Researcher: The target is a lactoylglutathione lyase from Gammaproteobacteria: MPPTRIHHINFVVRDLEEAMTRFEQALGVAPFEVIEHRPRGAQVARTRIGESWIVLVSPYDPESVPGRHLARHGEGFFLLSIGYDDIVKQLERLEASGVQVTDHKPRDGVLDWRVADFGEIHGVNLQFADDDN

The starting design is a 69-residue minibinder: DRERREREREIFRRLRELPRILEALGKEFELIWDRQKDEVTVTYIDKNGEKKKLRVPAEDIDFLIKYFQ

In silico complex, binder last:
Amino acid sequence: MPPTRIHHINFVVRDLEEAMTRFEQALGVAPFEVIEHRPRGAQVARTRIGESWIVLVSPYDPESVPGRHLARHGEGFFLLSIGYDDIVKQLERLEASGVQVTDHKPRDGVLDWRVADFGEIHGVNLQFADDDN
Amino acid sequence: DRERREREREIFRRLRELPRILEALGKEFELIWDRQKDEVTVTYIDKNGEKKKLRVPAEDIDFLIKYFQ
């Protein structure tokens, strides 16, 4: 099953308000929308470029996945999420091939996104996202 | 400009605090601040299990706390 597109790219930032302002000024993107949907140890904002999303993640819980990433690596690139028509089928294909994955089943991402973490390839944290329609 | 930035900081503070308040009330919810329209939308599951949506101007974010109390 081929990927559909780059679905979103996440960056970890210390100060979400400051980062939103700087990205908006530098890139001329539409204002980020700020999203909260269960305390996950981080605040999240997103904006769209073409068919893909830029996501900013500002952790407030240092024990969260993005919080640990921030502590270890500082601000910057966090993950690349690749779209598929059906991430369940993508996970099944990898499992049948004996490929190890971090998430064995889909989970909720930002808002109504459905995602599954693959793991790391050459220092790149990879994720799959359902790209419905 | 300075007054607008201070206003955005206050709304942003409420968005960091409000999930904790709503979670303590047992509400499953999603909050979105649309900064182009300057609106906050709450999607939640009511006591009957039905999905509901509220939309308020961002300046009225404290209304959401009152609504759920």
């Amino acid at each position: 099953m081929p990927p559909t597109r780059i679905h979103h790219i996440n960056f970890v930032v210390r100060d979400l308000e400051e980062a939103m302002t700087r990205f908006e000024q530098a890139l001329g993107v539409a204002p980020f929308e700020v999203i909260e949907h269960r305390p996950r140890g981080a605040q999240v904002a997103r904006t769209r470029i073409g068919e893909s999303w830029i996501v900013l993640v500002s952790p407030y819980d240092p024990e969260s996945v993005p919080g640990r990433h921030l502590a270890r690596h500082g601000e910057g690139f966090f993950l690349l999420s690749i779209g598929y028509d059906d991430i369940v089928k993508q996970l099944e294909r990898l499992e049948a091939s004996g490929v190890q994955v971090t998430d064995h089943k889909p989970r909720d991402g930002v808002l109504d996104w459905r995602v599954a973490d693959f793991g790391e390839i050459h220092g790149v944290n990879l994720q799959f996202a359902d790209d419905d329609n | 400009d300075r007054e607008r930035r201070e206003r955005e900081r206050e709304i942003f503070r409420r968005l960091r605090e409000l999930p904790r308040i709503l979670e303590a009330l047992g509400k499953e919810f999603e909050l979105i601040w649309d900064r182009q329209k300057d609106e906050v939308t709450v999607t939640y599951i009511d006591k009957n299990g039905e999905k509901k949506k509220l939309r308020v101007p961002a300046e009225d974010i404290d209304f959401l706390i009152k609504y759920f109390q």

How does it sit?

Modeller: Its first strand pairs with a target strand, with backbone hydrogen bonds from Leu31 to target Glu36 and from Trp33 to target Val34. Its first helix lies alongside, setting Phe12 against target Leu16, Glu17, Met20, Val34 and Gln43. From the following loop, Arg35 forms a salt bridge with target Glu24. Every structure and change in binding here is computed, not measured.

Researcher: Would R5A/E30V bind any differently from this starting design, our template?

Modeller: No, essentially no differently in the prediction. Binder position 5 only grazes target Glu17 either way. On the strand, Glu30 rests against target His37 and Leu111, while valine keeps just His37, a loss that seems tolerable.

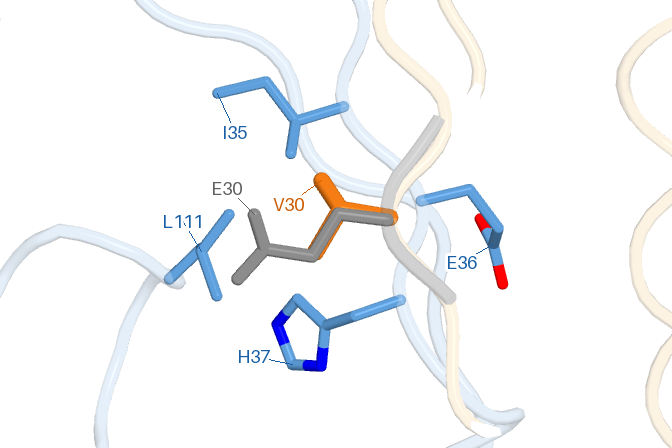
E30V beside target Ile35, Glu36, His37 and Leu111, with the old side chain gray, the new one orange and target residues blue. Here and below, any dashes link polar atoms that lie close in one sampled model; a bond that most other predictions lack is treated as absent in the text.

Researcher: Would swapping the template for P19V/L31N improve our hit?

Modeller: No, it's predicted to be a lateral move. Valine meets target Glu36 as the helix's Pro19 does. Asn31 gives up leucine's packing there but keeps the backbone hydrogen bond, which may matter more.

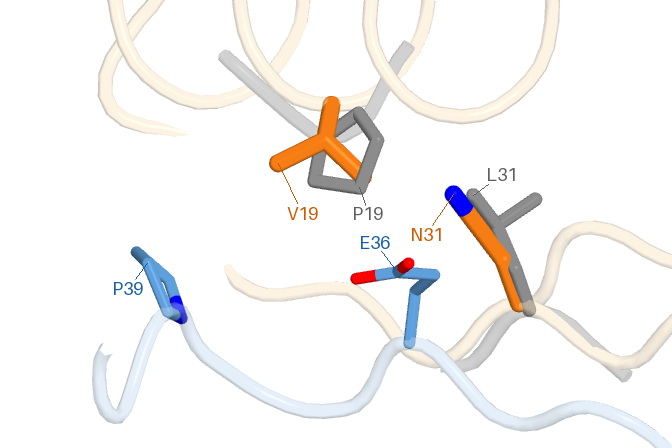
P19V and L31N with target Glu36 and Pro39.

Researcher: I'm curious whether I32Y leaves the target bound more firmly.

Modeller: No, less firmly, by the prediction. The strand's Ile32 lies against target Glu33 and Leu111, but tyrosine yields no reliable placement of the binder. Its ring may be too bulky beside the paired strands.

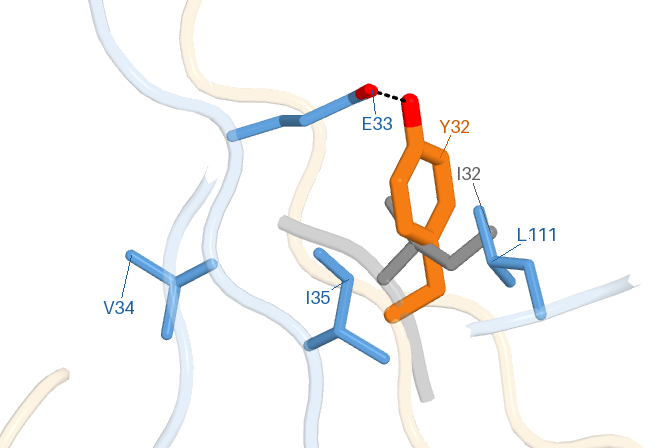
I32Y with target Glu33, Val34, Ile35 and Leu111.

Researcher: With L31M, would you call the result a stronger or weaker binder?

Modeller: Neither; predicted binding is comparable. Methionine keeps both the packing and the backbone bond to target Glu36. As with asparagine, the strand pairing survives a different side chain.

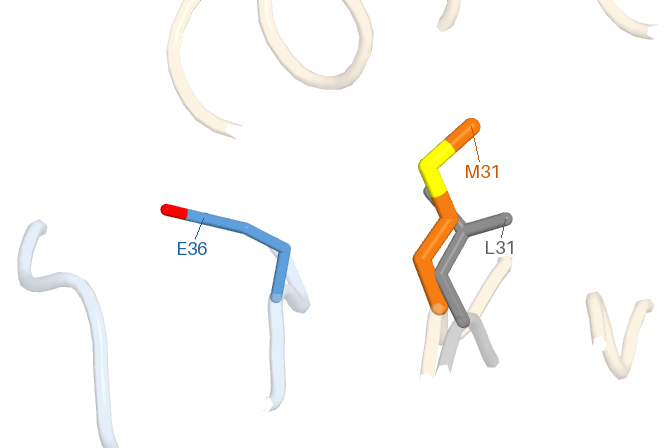
L31M next to target Glu36.

Researcher: Would E23I/R35Q compromise the binder's hold?

Modeller: Yes, severely, in the prediction. The helix's Glu23 has no lasting target contact, whereas Arg35 touches target Met20 and Pro31, pairs with Glu24 and hydrogen-bonds to the Phe32 backbone. The mutant's position is uncertain. I suspect the shorter, neutral glutamine, though the changes aren't separated.

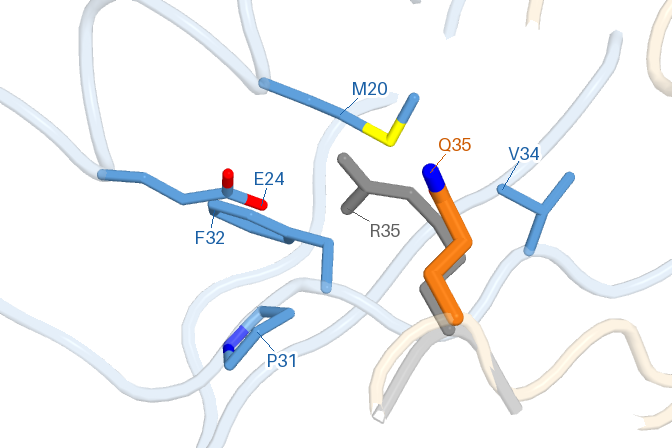
R35Q, overlaid on the earlier design's pose, with target Met20, Glu24, Pro31 and Phe32.

Researcher: Would F29D make any difference to binding?

Modeller: Yes, it's predicted to bind more weakly, with no dependable pose. The strand's Phe29 only brushes target Glu36, His37 and Arg38, so contacts explain little. Aspartate suits strands poorly and might unsettle the binder's fold.

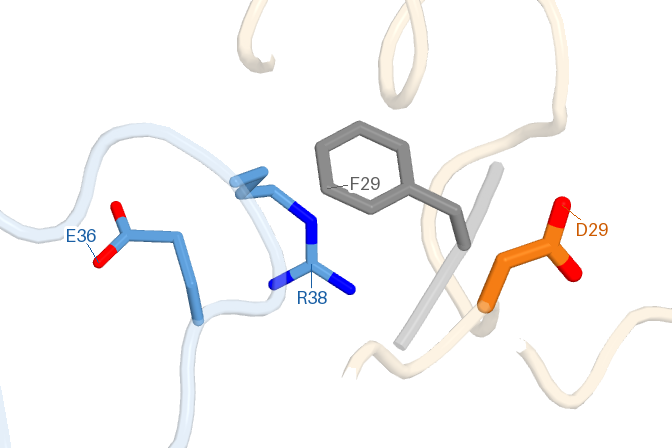
F29D near target Glu36 and Arg38.

Researcher: Would moving to Q36P be an improvement?

Modeller: No, a major predicted setback. The loop's Gln36 leans on target Pro31, and with proline no convincing complex emerges. Proline restricts the backbone, so it may distort the loop that presents Arg35.

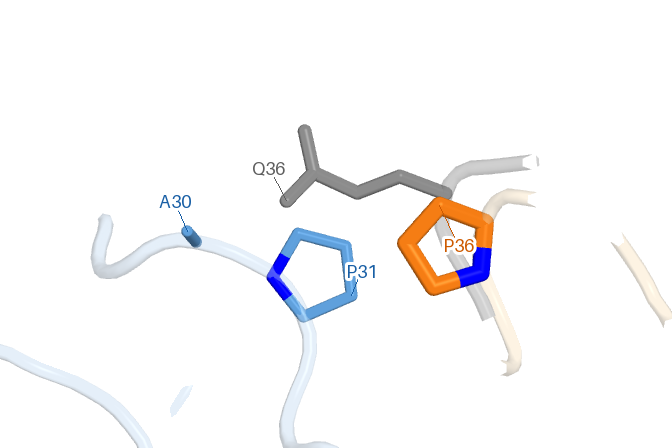
Q36P beside target Ala30 and Pro31.

Researcher: Does R35P leave the target held more firmly?

Modeller: No, far less firmly as modelled, and the binder's placement is unclear. Proline cannot supply arginine's salt bridge to target Glu24 or donate a hydrogen bond to the target's Phe32 backbone. It may also strain the loop.

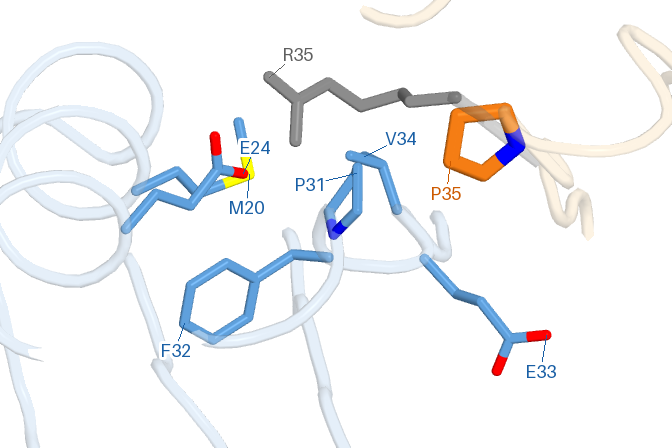
R35P with target Met20, Glu24, Pro31 and Phe32.

Researcher: Is F12L/I32V a stronger or weaker binder?

Modeller: Much stronger in the prediction, and it becomes the template. Leu12 keeps phenylalanine's neighbours and adds a hydrogen bond, involving backbone, to target Gln43. Val32 still meets target Glu33 and Leu111. Binder Arg5 and Arg9 gain salt bridges to target Glu17 and Asp15 respectively, though Arg35 leaves target Pro31. Smaller side chains may let the helix settle better against this acidic patch, but neither change can be credited alone.

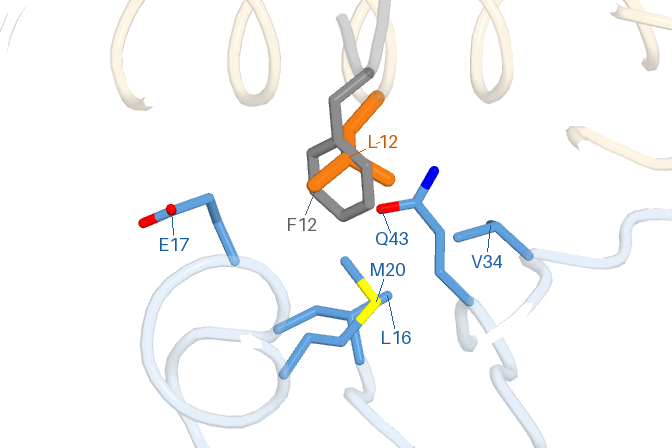
F12L among target Leu16, Glu17, Met20, Val34 and Gln43.

Researcher: Would E8L/E23L compromise that template's hold?

Modeller: Yes, the hold is expected to weaken. The helix's Glu8 sits near the like-charged target Glu17; leucine removes that repulsion and packs against Glu17 and Met20. Position 23 touches target Pro39 either way. Binder Arg35 trades target Met20 for Pro31, but the contacts don't clearly explain the decline.

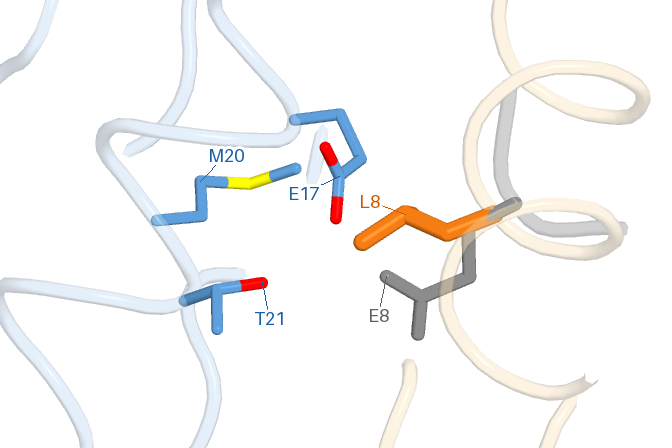
E8L with target Glu17, Met20 and Thr21.

Researcher: Would R9L/R35D/Q36D bind any differently?

Modeller: Yes, far more weakly by prediction, without a trustworthy pose. Leucine cannot make Arg9's salt bridges to target Asp15 and Glu17, and two aspartates enter the loop that meets target Glu24 and Pro31. Lost attraction and added repulsion plausibly combine.

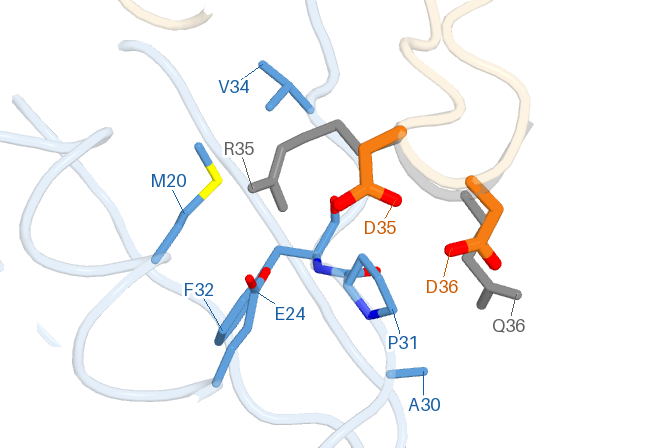
R35D and Q36D, overlaid on the earlier design's pose, with target Met20, Glu24, Pro31 and Phe32.

Researcher: Would swapping the template for E8I/L15M/K27Y improve our hit?

Modeller: Yes, a predicted improvement, and all three changes carry forward. Ile8 replaces the repulsion from target Glu17 with packing. Met15, on the helix, covers target Val34 as leucine does, and loop position 27 stays clear of the target. Binder Arg35 regains target Pro31, while Leu12 loses packing on target Gln43 and Val32 on target Glu33. Charge relief may help, but E8L/E23L also removes that charge and fares worse, so the cause stays open.

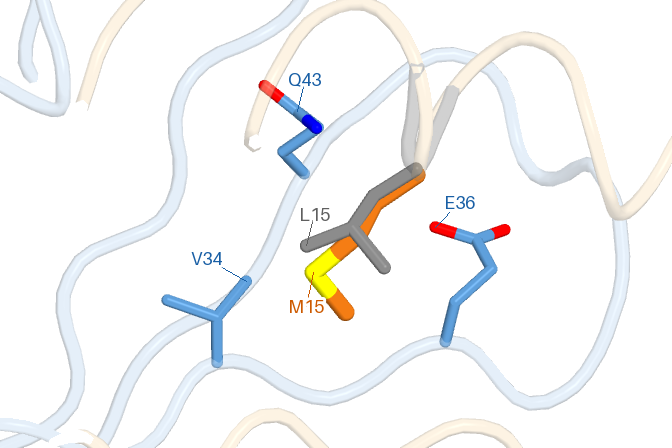
L15M with target Val34, Glu36 and Gln43.

Researcher: I'd like to know whether L12K/L31F holds the target more firmly.

Modeller: No, far less firmly in the prediction, with no clear binding position. Lysine puts a charge where Leu12 nestles among target Leu16, Met20 and Val34, which is probably costly. Phenylalanine could also crowd target Glu36, where Leu31 packs, so the blame may be shared.

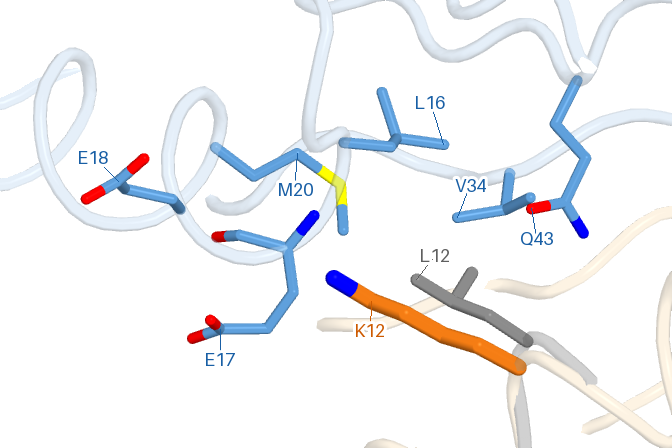
L12K, overlaid on the earlier design's pose, with target Leu16, Glu17, Met20 and Val34.

Researcher: Would you call P19T stronger or weaker?

Modeller: Stronger, as predicted, making it the template. Pro19 packs against target Glu36 and Pro39; threonine packs against Glu36 and Arg38 and hydrogen-bonds to Glu36. That same glutamate gains packing from binder Met15 and a salt bridge from Arg16. Other contacts shift, with Leu12 exchanging target Met20 for Gln43. Since similarly sized valine brings no gain in P19V/L31N, the hydroxyl is a plausible reason.

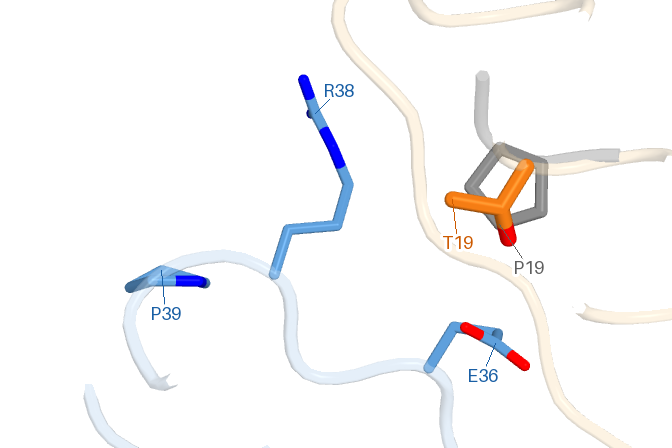
P19T with target Glu36, Arg38 and Pro39.

Researcher: Would T19Y/R35V loosen the hold?

Modeller: Yes, that's the prediction. Tyr19 still touches target Glu36 but loses the hydrogen bond, and binder Glu23 loses its salt bridge to target Arg38. Val35 packs against target Pro31 and Phe32 and bonds backbone to backbone with Phe32, but gives up Met20 and Glu24. The lost polar pairings probably outweigh the new contacts.

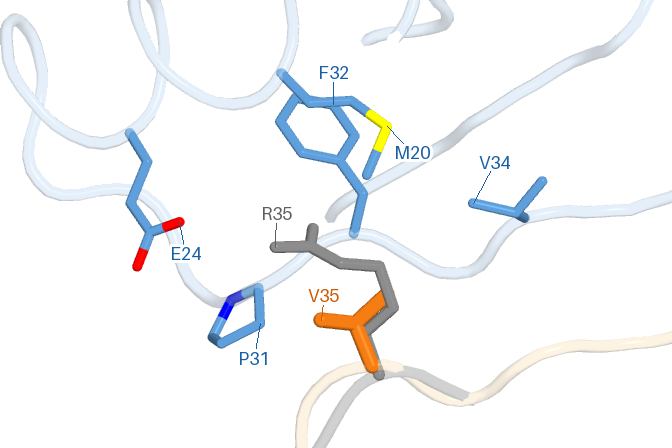
R35V with target Met20, Glu24, Pro31 and Phe32.

Researcher: Would A24S/V32T bind any differently from the template?

Modeller: No, essentially no differently as computed, so the template stays. Helix position 24 makes no stable target contact either way. Threonine, branched like valine, keeps the packing against target Ile35 and Leu111, although binder Glu30 slips off Leu111. Shape may matter more than polarity at position 32.

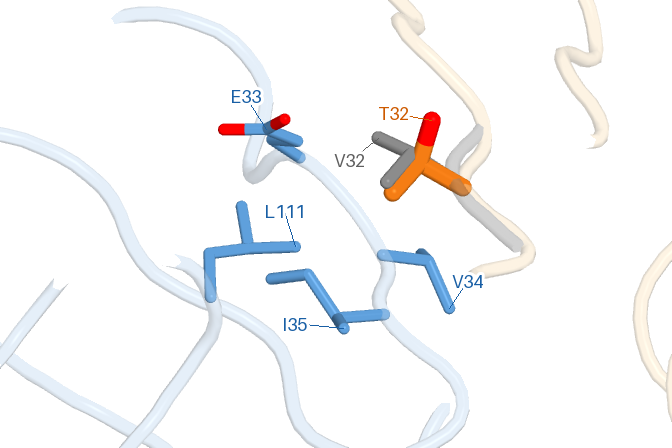
V32T with target Glu33, Val34, Ile35 and Leu111.

Researcher: Which design comes out best overall?

Modeller: The one carrying E8I/F12L/L15M/P19T/K27Y/I32V, with a confidently modelled interface and far stronger predicted binding than the start: DRERRERIREILRRMRELTRILEALGYEFELVWDRQKDEVTVTYIDKNGEKKKLRVPAEDIDFLIKYFQ

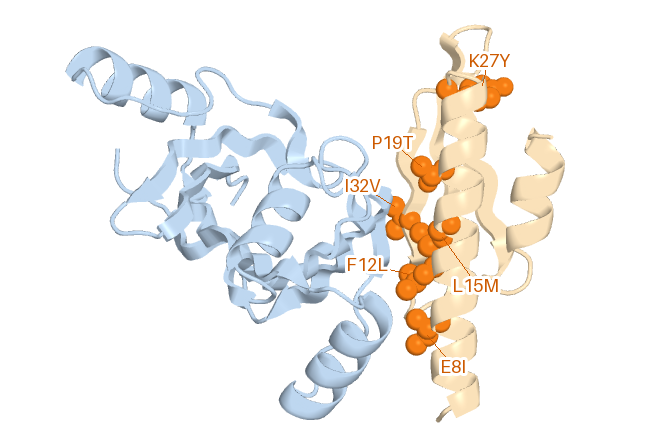
The final complex, target pale blue and binder pale orange, with side chains that differ from the start as orange spheres.

Researcher: So what does this target want from a binder?

Modeller: The predictions favor a strand whose positions 31 and 33 pair with target Glu36 and Val34, with a compact, branched residue at 32. On the helix, they favor leucine at 12 against target Leu16 and Val34, a hydrophobic residue at 15, and threonine at 19 to bond with target Glu36. Isoleucine at 8 fits, though its own contribution is unproven.

The target's acidic residues suit arginines: binder Arg5 and Arg9 at Glu17, Arg9 also at Asp15, Arg16 at Glu36, and Arg4 and Arg35 at Glu24. Binder Glu23 complements target Arg38, and every mutant replacing it or Arg35 fares worse, though usually with other changes present.

They argue against proline at 35 or 36, tyrosine at 32 and aspartate at 29 and, less certainly, against a charge at 12 or acidic residues at 35 and 36.